# Side-chain replacements in a minibinder against UPF0235 protein MCP_0111

The target is the archaeal UPF0235 protein MCP_0111.

Target sequence: MAFQDAVRASSDGVLIDFEVSPGAKETRVPSGYNEWRRRIEARLKAPPERGRANEELIGELSALLGIPESRIEITSGARDSRKSVKVLGASREEVLRRLGGALQ

Starting binder sequence: GYERLLRKAIEKLDAAAVAGDKEKDRLMAELMEIIAREGRLSREEADEMHRVLKERHKDDEDLQLMADYIHYKLMKLADAQ

Computed backbone of the complex, before any changes:
Amino acid sequence: MAFQDAVRASSDGVLIDFEVSPGAKETRVPSGYNEWRRRIEARLKAPPERGRANEELIGELSALLGIPESRIEITSGARDSRKSVKVLGASREEVLRRLGGALQ
Amino acid sequence: GYERLLRKAIEKLDAAAVAGDKEKDRLMAELMEIIAREGRLSREEADEMHRVLKERHKDDEDLQLMADYIHYKLMKLADAQ
């Protein structure tokens, strides 16, 4: 099982499955991979309330992937640690390259 | 062997079935260490263990994922022999 299993192509972009830890001491996206859950881990300083952690996750992904925040949306788990994120117009290959570089 | 490893896997998954997310992760990490040392099973034994664990926890989504991961690791060890 490898982190690639958390990243799926869709008709209009890429879906990424995350396990999020809000309220962390420092922000790190990605911070690891949970192999048996098949989810990319993310630590966020922002608290979970009022969508603050979600906003931070989107911002960190925008920076990592070089894609505007407007093309990044949480498609499930908005109030859950287990989230799925869609990146519109991205290729799976490029997303994997960026995530893989950051997970080293 | 098979019977000893199966007993250990059952114990960990039964404990995980009533545990929160953090404890499930700890139990899986412990089981992965056991499998690394003792998980030299035949493919047939790995498949049988998979079937037993999946049936035991058939209605628990997390435990299904755990059983699948156990099988994957056992098959990787079997393939390396």

All structures and binding effects described here are computed rather than measured, and they may be mistaken.

## The polar patch around target R37, and a binder loop

The first mutant carries D25N in binder helix 2, and its computed binding is essentially unchanged. The original aspartate hydrogen-bonds to target N34 and W36 and forms a salt bridge with target R37. Asparagine keeps those hydrogen bonds and gives up the salt bridge, but its amide can donate a hydrogen bond to target E19. The gain and loss plausibly offset each other. The starting design remains the parent sequence, the best design so far, from which each mutant is made and against which it is judged.

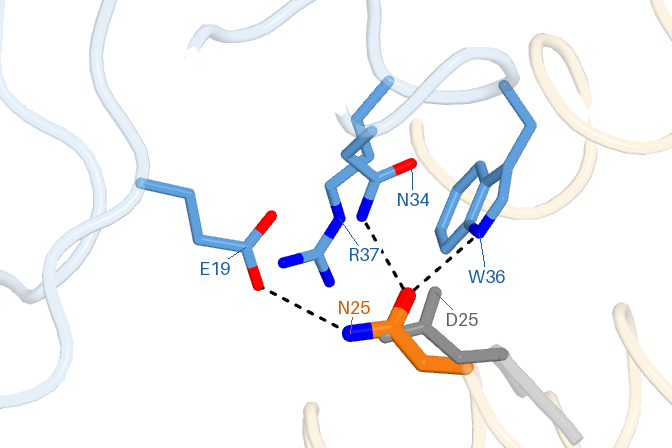
D25N with target E19, N34, W36 and R37, showing the old side chain in gray, the new one in orange and target residues in blue. The close-ups each come from a single predicted structure, whose polar contacts are dashed; the text goes by what most predictions agree on, which may be fewer bonds.

Pairing D25N with D62E, in helix 4, gives a mutant that outperforms the parent sequence in silico. Glutamate preserves the salt bridges to target R37 and R82 and, being one methylene longer, also lies against these arginines. Nearby, binder D21 gains a hydrogen bond to target S81, and binder L65 meets target R37. Because D25N alone is neutral, the gain points to the longer acid, at least alongside binder N25. Both replacements are carried forward.

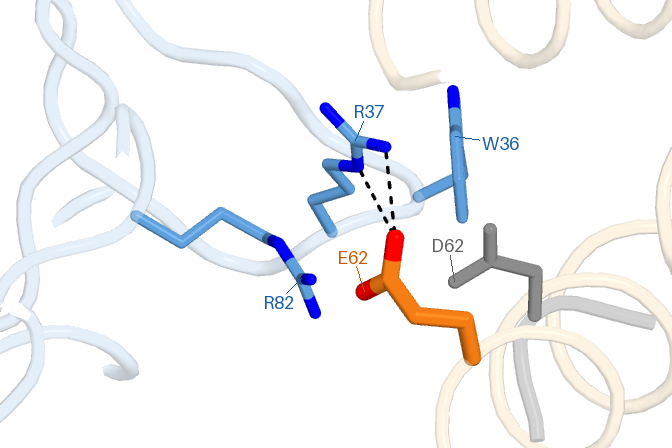
D62E with target W36, R37 and R82.

With S42T, in a binder loop, computed binding goes up. Neither serine nor threonine makes a lasting contact with the target, so the interface does not explain the result. The replacement joins the parent sequence.

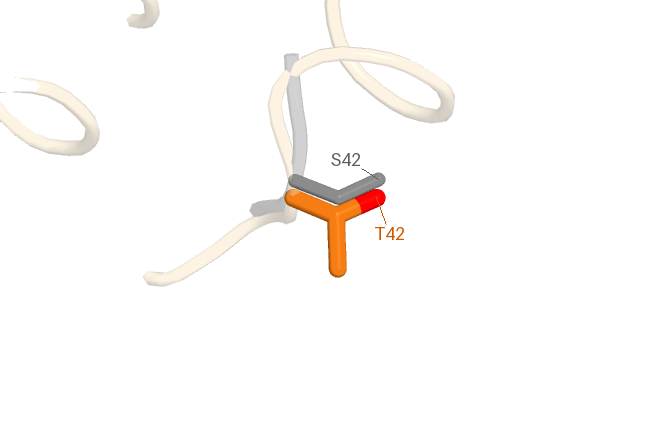
S42T, with no target residue near enough to be drawn.

The double mutant M28G (helix 2) and E62F (helix 4) is strongly disfavored by the calculation and is discarded. In the parent sequence, binder M28 rests against target W36, while binder E62 pairs with target R37 and R82. The mutant cannot be placed reliably on the target. Glycine removes a nonpolar side chain and tends to weaken helices, and phenylalanine removes a negative charge, so either change could be responsible.

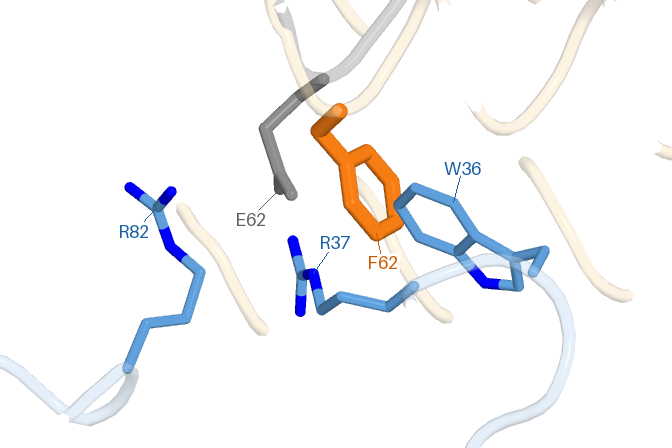
E62F, overlaid on the parent's pose, with target W36, R37 and R82.

K24Q, in helix 2, leaves computed binding about where it was. Like lysine, glutamine lies against target W36, and it adds a hydrogen bond to target R37. Meanwhile, binder N25 exchanges its hydrogen bond to target W36 for one to target R37, and binder E62 loses contact with that tryptophan. The contacts seem to be redistributed with little net benefit, and this mutant is not adopted.

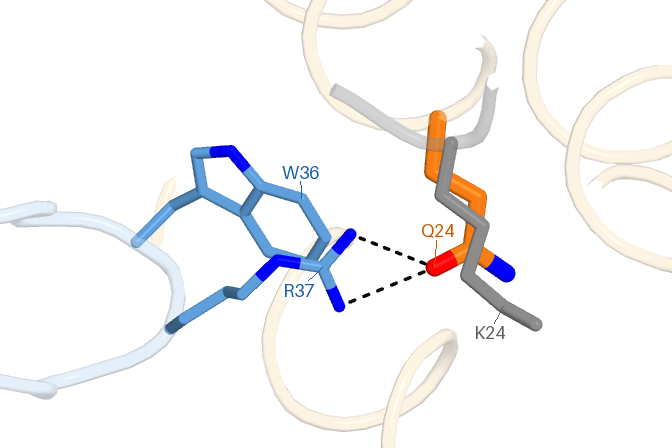
K24Q with target W36 and R37.

## Binder helix 4 and its neighbors at the interface

The calculation is indifferent to D79E, near the C-terminal end of helix 4. Neither acid has a persistent partner on the target, and the charge is conserved, which is consistent with the lack of effect. The parent sequence keeps D79.

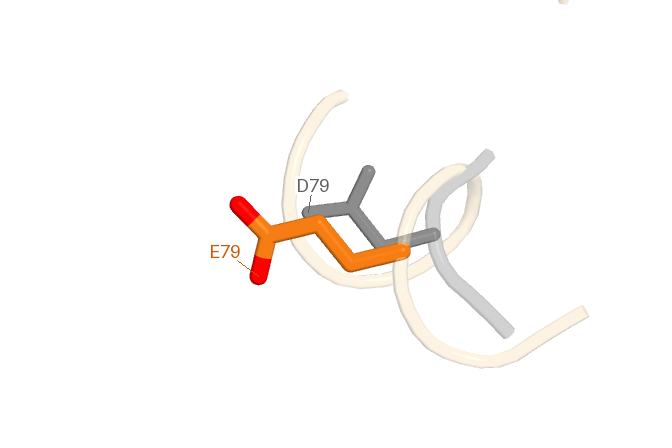
D79E, with no target residue close enough to appear.

Computed binding falls sharply with E62K, and no dependable bound structure emerges. The glutamate of the parent sequence touches target W36 and forms salt bridges with target R37 and R82. Lysine is also long and flexible, but it would bring a positive charge to these arginines, probably turning attraction into repulsion. Glutamate is retained.

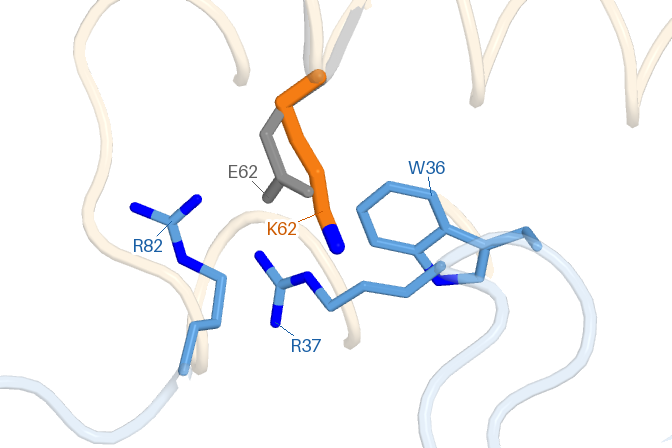
E62K, superimposed on the parent's pose, with target W36, R37 and R82.

At the same position, E62Y underperforms by a wide margin in silico and is also dropped. Its placement on the target is uncertain. An aromatic ring can in principle stack against arginine or tryptophan, but tyrosine cannot reproduce the salt bridges to target R37 and R82. Since aspartate and glutamate both support a modelled complex, while lysine and tyrosine do not, the site appears to need a negative charge.

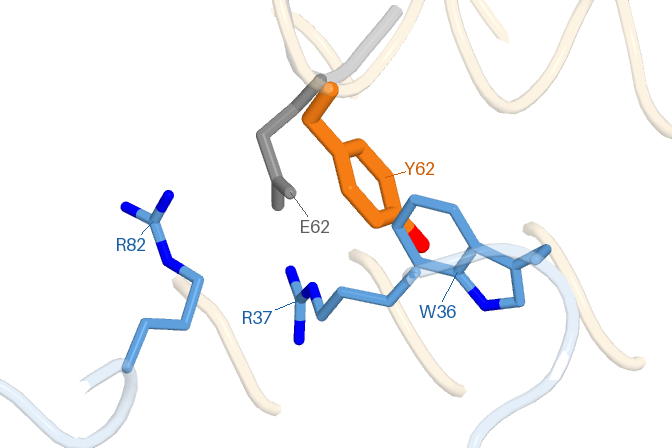
E62Y, overlaid on the parent's pose, with target W36, R37 and R82.

Farther along helix 4, Y69W sends computed binding steeply down. Tyrosine sits against target M1, E35 and W36 and hydrogen-bonds to E35. Tryptophan still touches target E35 and W36, but loses the hydrogen bond and the contact with target M1. Binder L65 also comes away from target R37 and R38. The larger ring probably cannot present a donor where the tyrosine hydroxyl sits, and it may disturb the seating of the helix. Y69 stays in the parent sequence.

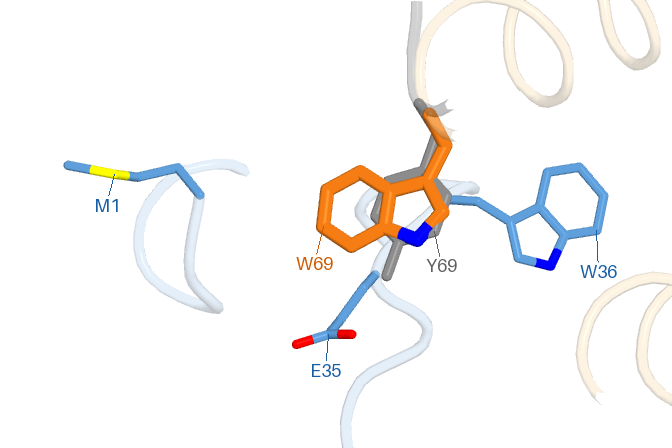
Y69W with target M1, E35 and W36.

The calculation heavily disfavors L65H, one turn earlier in the same helix. Leucine nestles against target R37 and R38, whereas the histidine mutant has no well-defined binding mode. Arginine has a hydrocarbon stem beneath its charged tip, and an aliphatic side chain may suit that surface better than a flat, polar imidazole. Leucine is kept.

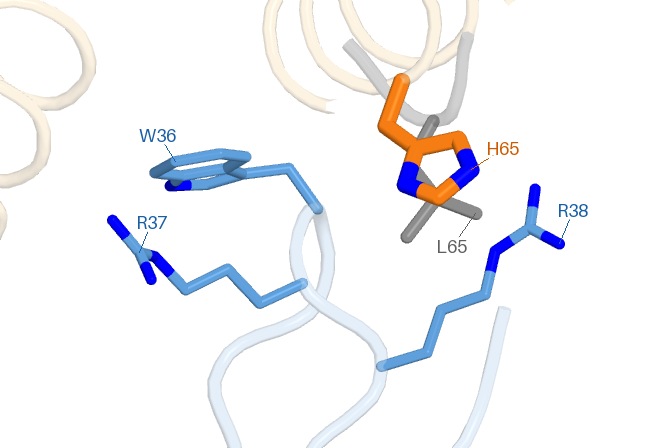
L65H with target W36, R37 and R38.

## Helices 2 and 4 around target W36 and R37

A mutant combining D21T, in helix 2, with E62K greatly underperforms in silico and is set aside. Binder D21 normally forms salt bridges with target R37 and R82 and a hydrogen bond with target S81. The mutant strips these arginines of their acidic partners on the binder and yields no reliable complex. E62K already causes a large drop alone, so the effect of threonine cannot be read from this result.

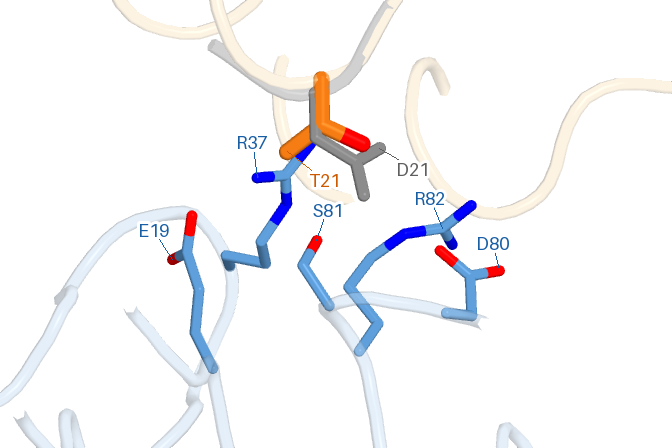
D21T, superimposed on the parent's pose, with target E19, R37, D80, S81 and R82.

When D21A is made together with Y69E, computed binding goes far down, and neither is kept. The bound arrangement is unresolved. Alanine cannot pair with target R37 and R82, while glutamate removes the ring that lay against target M1, E35 and W36 and would put a like charge near E35. Both are plausible causes, and this mutant does not separate them.

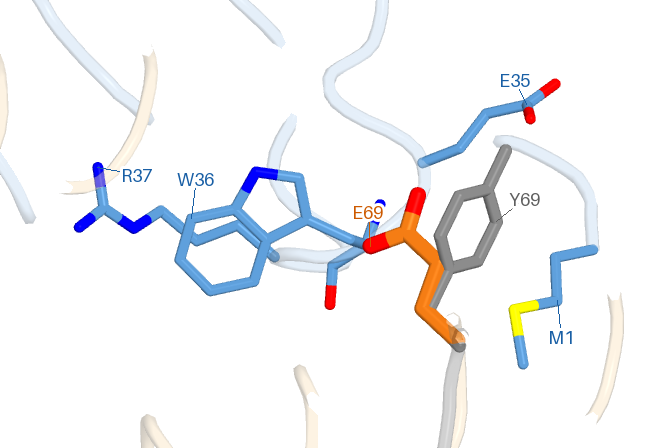
Y69E, overlaid on the parent's pose, with target M1, E35, W36 and R37.

K24Q combined with M66A, in helix 4, is favored by the calculation. Binder Q24 and N25 again gain hydrogen bonds to target R37, and binder D21 recovers a backbone hydrogen bond with that residue. Alanine still touches target W36, as methionine did. K24Q alone is neutral on this same parent sequence, so the difference points to M66A, acting either independently or with the glutamine. A smaller side chain may let the target tryptophan settle more comfortably against the helix. Both replacements enter the parent sequence.

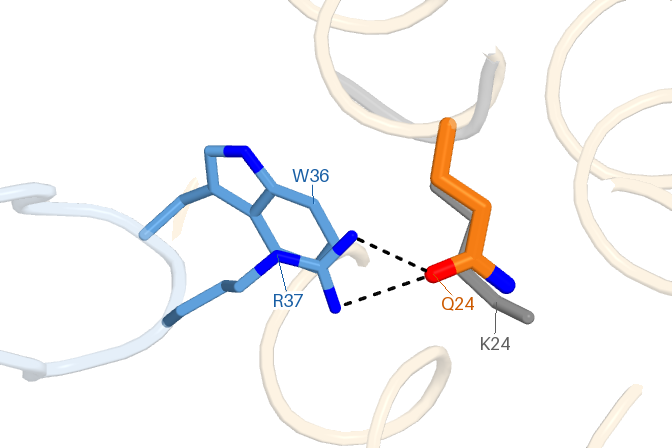
K24Q in the double mutant, with target W36 and R37.

N25V produces a large drop in computed binding and is not retained. In the parent sequence, this helix 2 asparagine now hydrogen-bonds to target E19, N34, W36 and R37. The valine side chain can neither donate nor accept hydrogen bonds, and the mutant finds no convincing position on the target. Given the earlier near equivalence of aspartate and asparagine, hydrogen bonding seems to matter more here than charge.

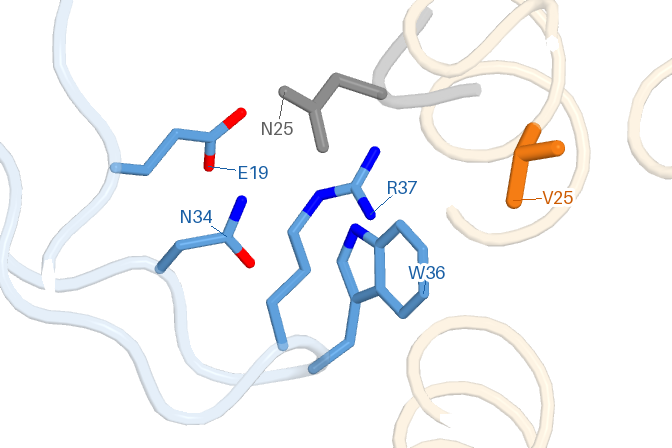
N25V, superimposed on the parent's pose, with target E19, N34, W36 and R37.

The helix 4 mutant carrying E62R and L65G underperforms severely in silico, leaving the parent sequence unchanged. Arginine reverses the charge facing target R37 and R82, and glycine removes the leucine that lay against target W36, R37 and R38. No trustworthy complex is obtained. The result agrees with the single replacements at these positions, although the loss cannot be apportioned between them.

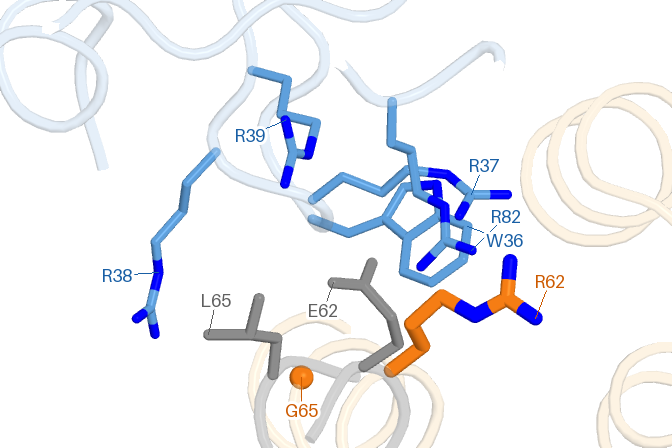
E62R and L65G with target W36, R37, R38, R39 and R82.

G20S, in the binder loop just before helix 2, raises computed binding and is carried forward. Neither glycine nor serine engages the target consistently. The neighboring binder D21, however, is no longer close to the like charge of target D80. Serine may restrict the loop and ease that repulsion, but the contacts offer only this indirect clue.

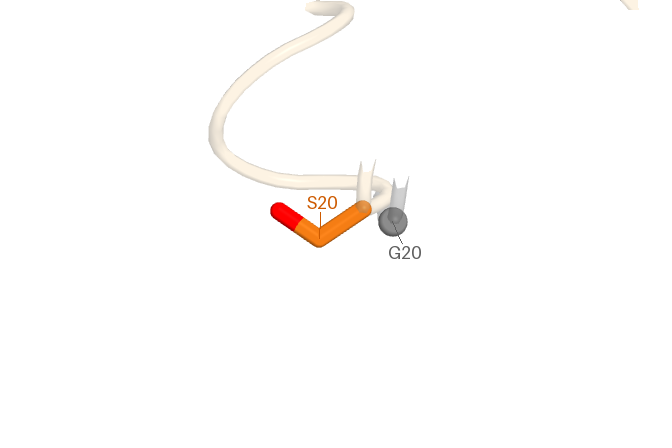
G20S, with no target residue near enough to be shown.

Q24W together with E62V is strongly disfavored by the calculation and is rejected. In the parent sequence, Q24 touches target W36 and hydrogen-bonds to target R37, and binder E62 pairs with target R37 and R82. How the mutant would sit is unclear. Losing the acid could be sufficient, judging from the other replacements at position 62, so tolerance for tryptophan at position 24 remains unknown.

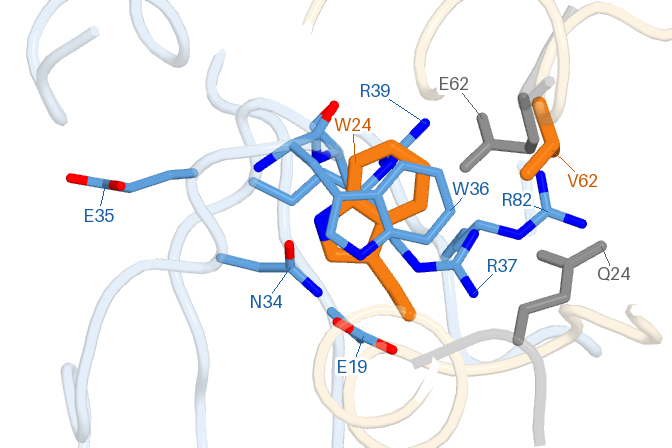
Q24W and E62V, overlaid on the parent's pose, with target E19, N34, E35, W36, R37, R39 and R82.

## The interface as a whole

The best design carries G20S, K24Q, D25N, S42T, D62E and M66A. It far outperforms the starting sequence in silico, and its interface is predicted with confidence.

Final binder sequence: GYERLLRKAIEKLDAAAVASDKEQNRLMAELMEIIAREGRLTREEADEMHRVLKERHKDDEELQLAADYIHYKLMKLADAQ

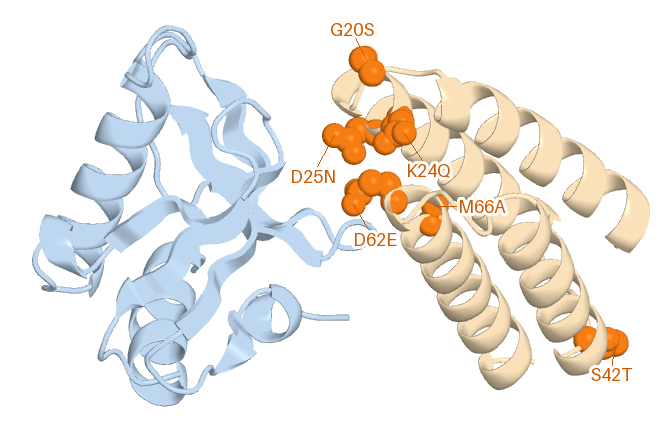
The final complex, with the target in pale blue, the binder in pale orange and side chains that differ from the start as orange spheres.

The predictions favor a binder that uses helices 2 and 4 to surround target W36 and R37 and to meet target R37 and R82 with acids. Binder D21 and E62 supply those charges, with glutamate preferred to aspartate at 62 in the background tested. Binder position 25 calls for a small hydrogen-bonding side chain, and position 24 accepts glutamine or lysine.

Around this polar center, the predictions favor leucine at binder position 65, against target R37 and R38, and tyrosine at 69, where it hydrogen-bonds to target E35. Binder M28 and a small residue at 66 flank target W36, and binder Y72 touches target M1, although positions 21, 28, 66 and 72 are never varied alone. Serine at 20 and threonine at 42 are favored in the binder loops without steady target contact. The changes to avoid, by the same predictions, are a neutral or positive residue at 62, a nonpolar one such as valine at 25, histidine at 65 and tryptophan at 69.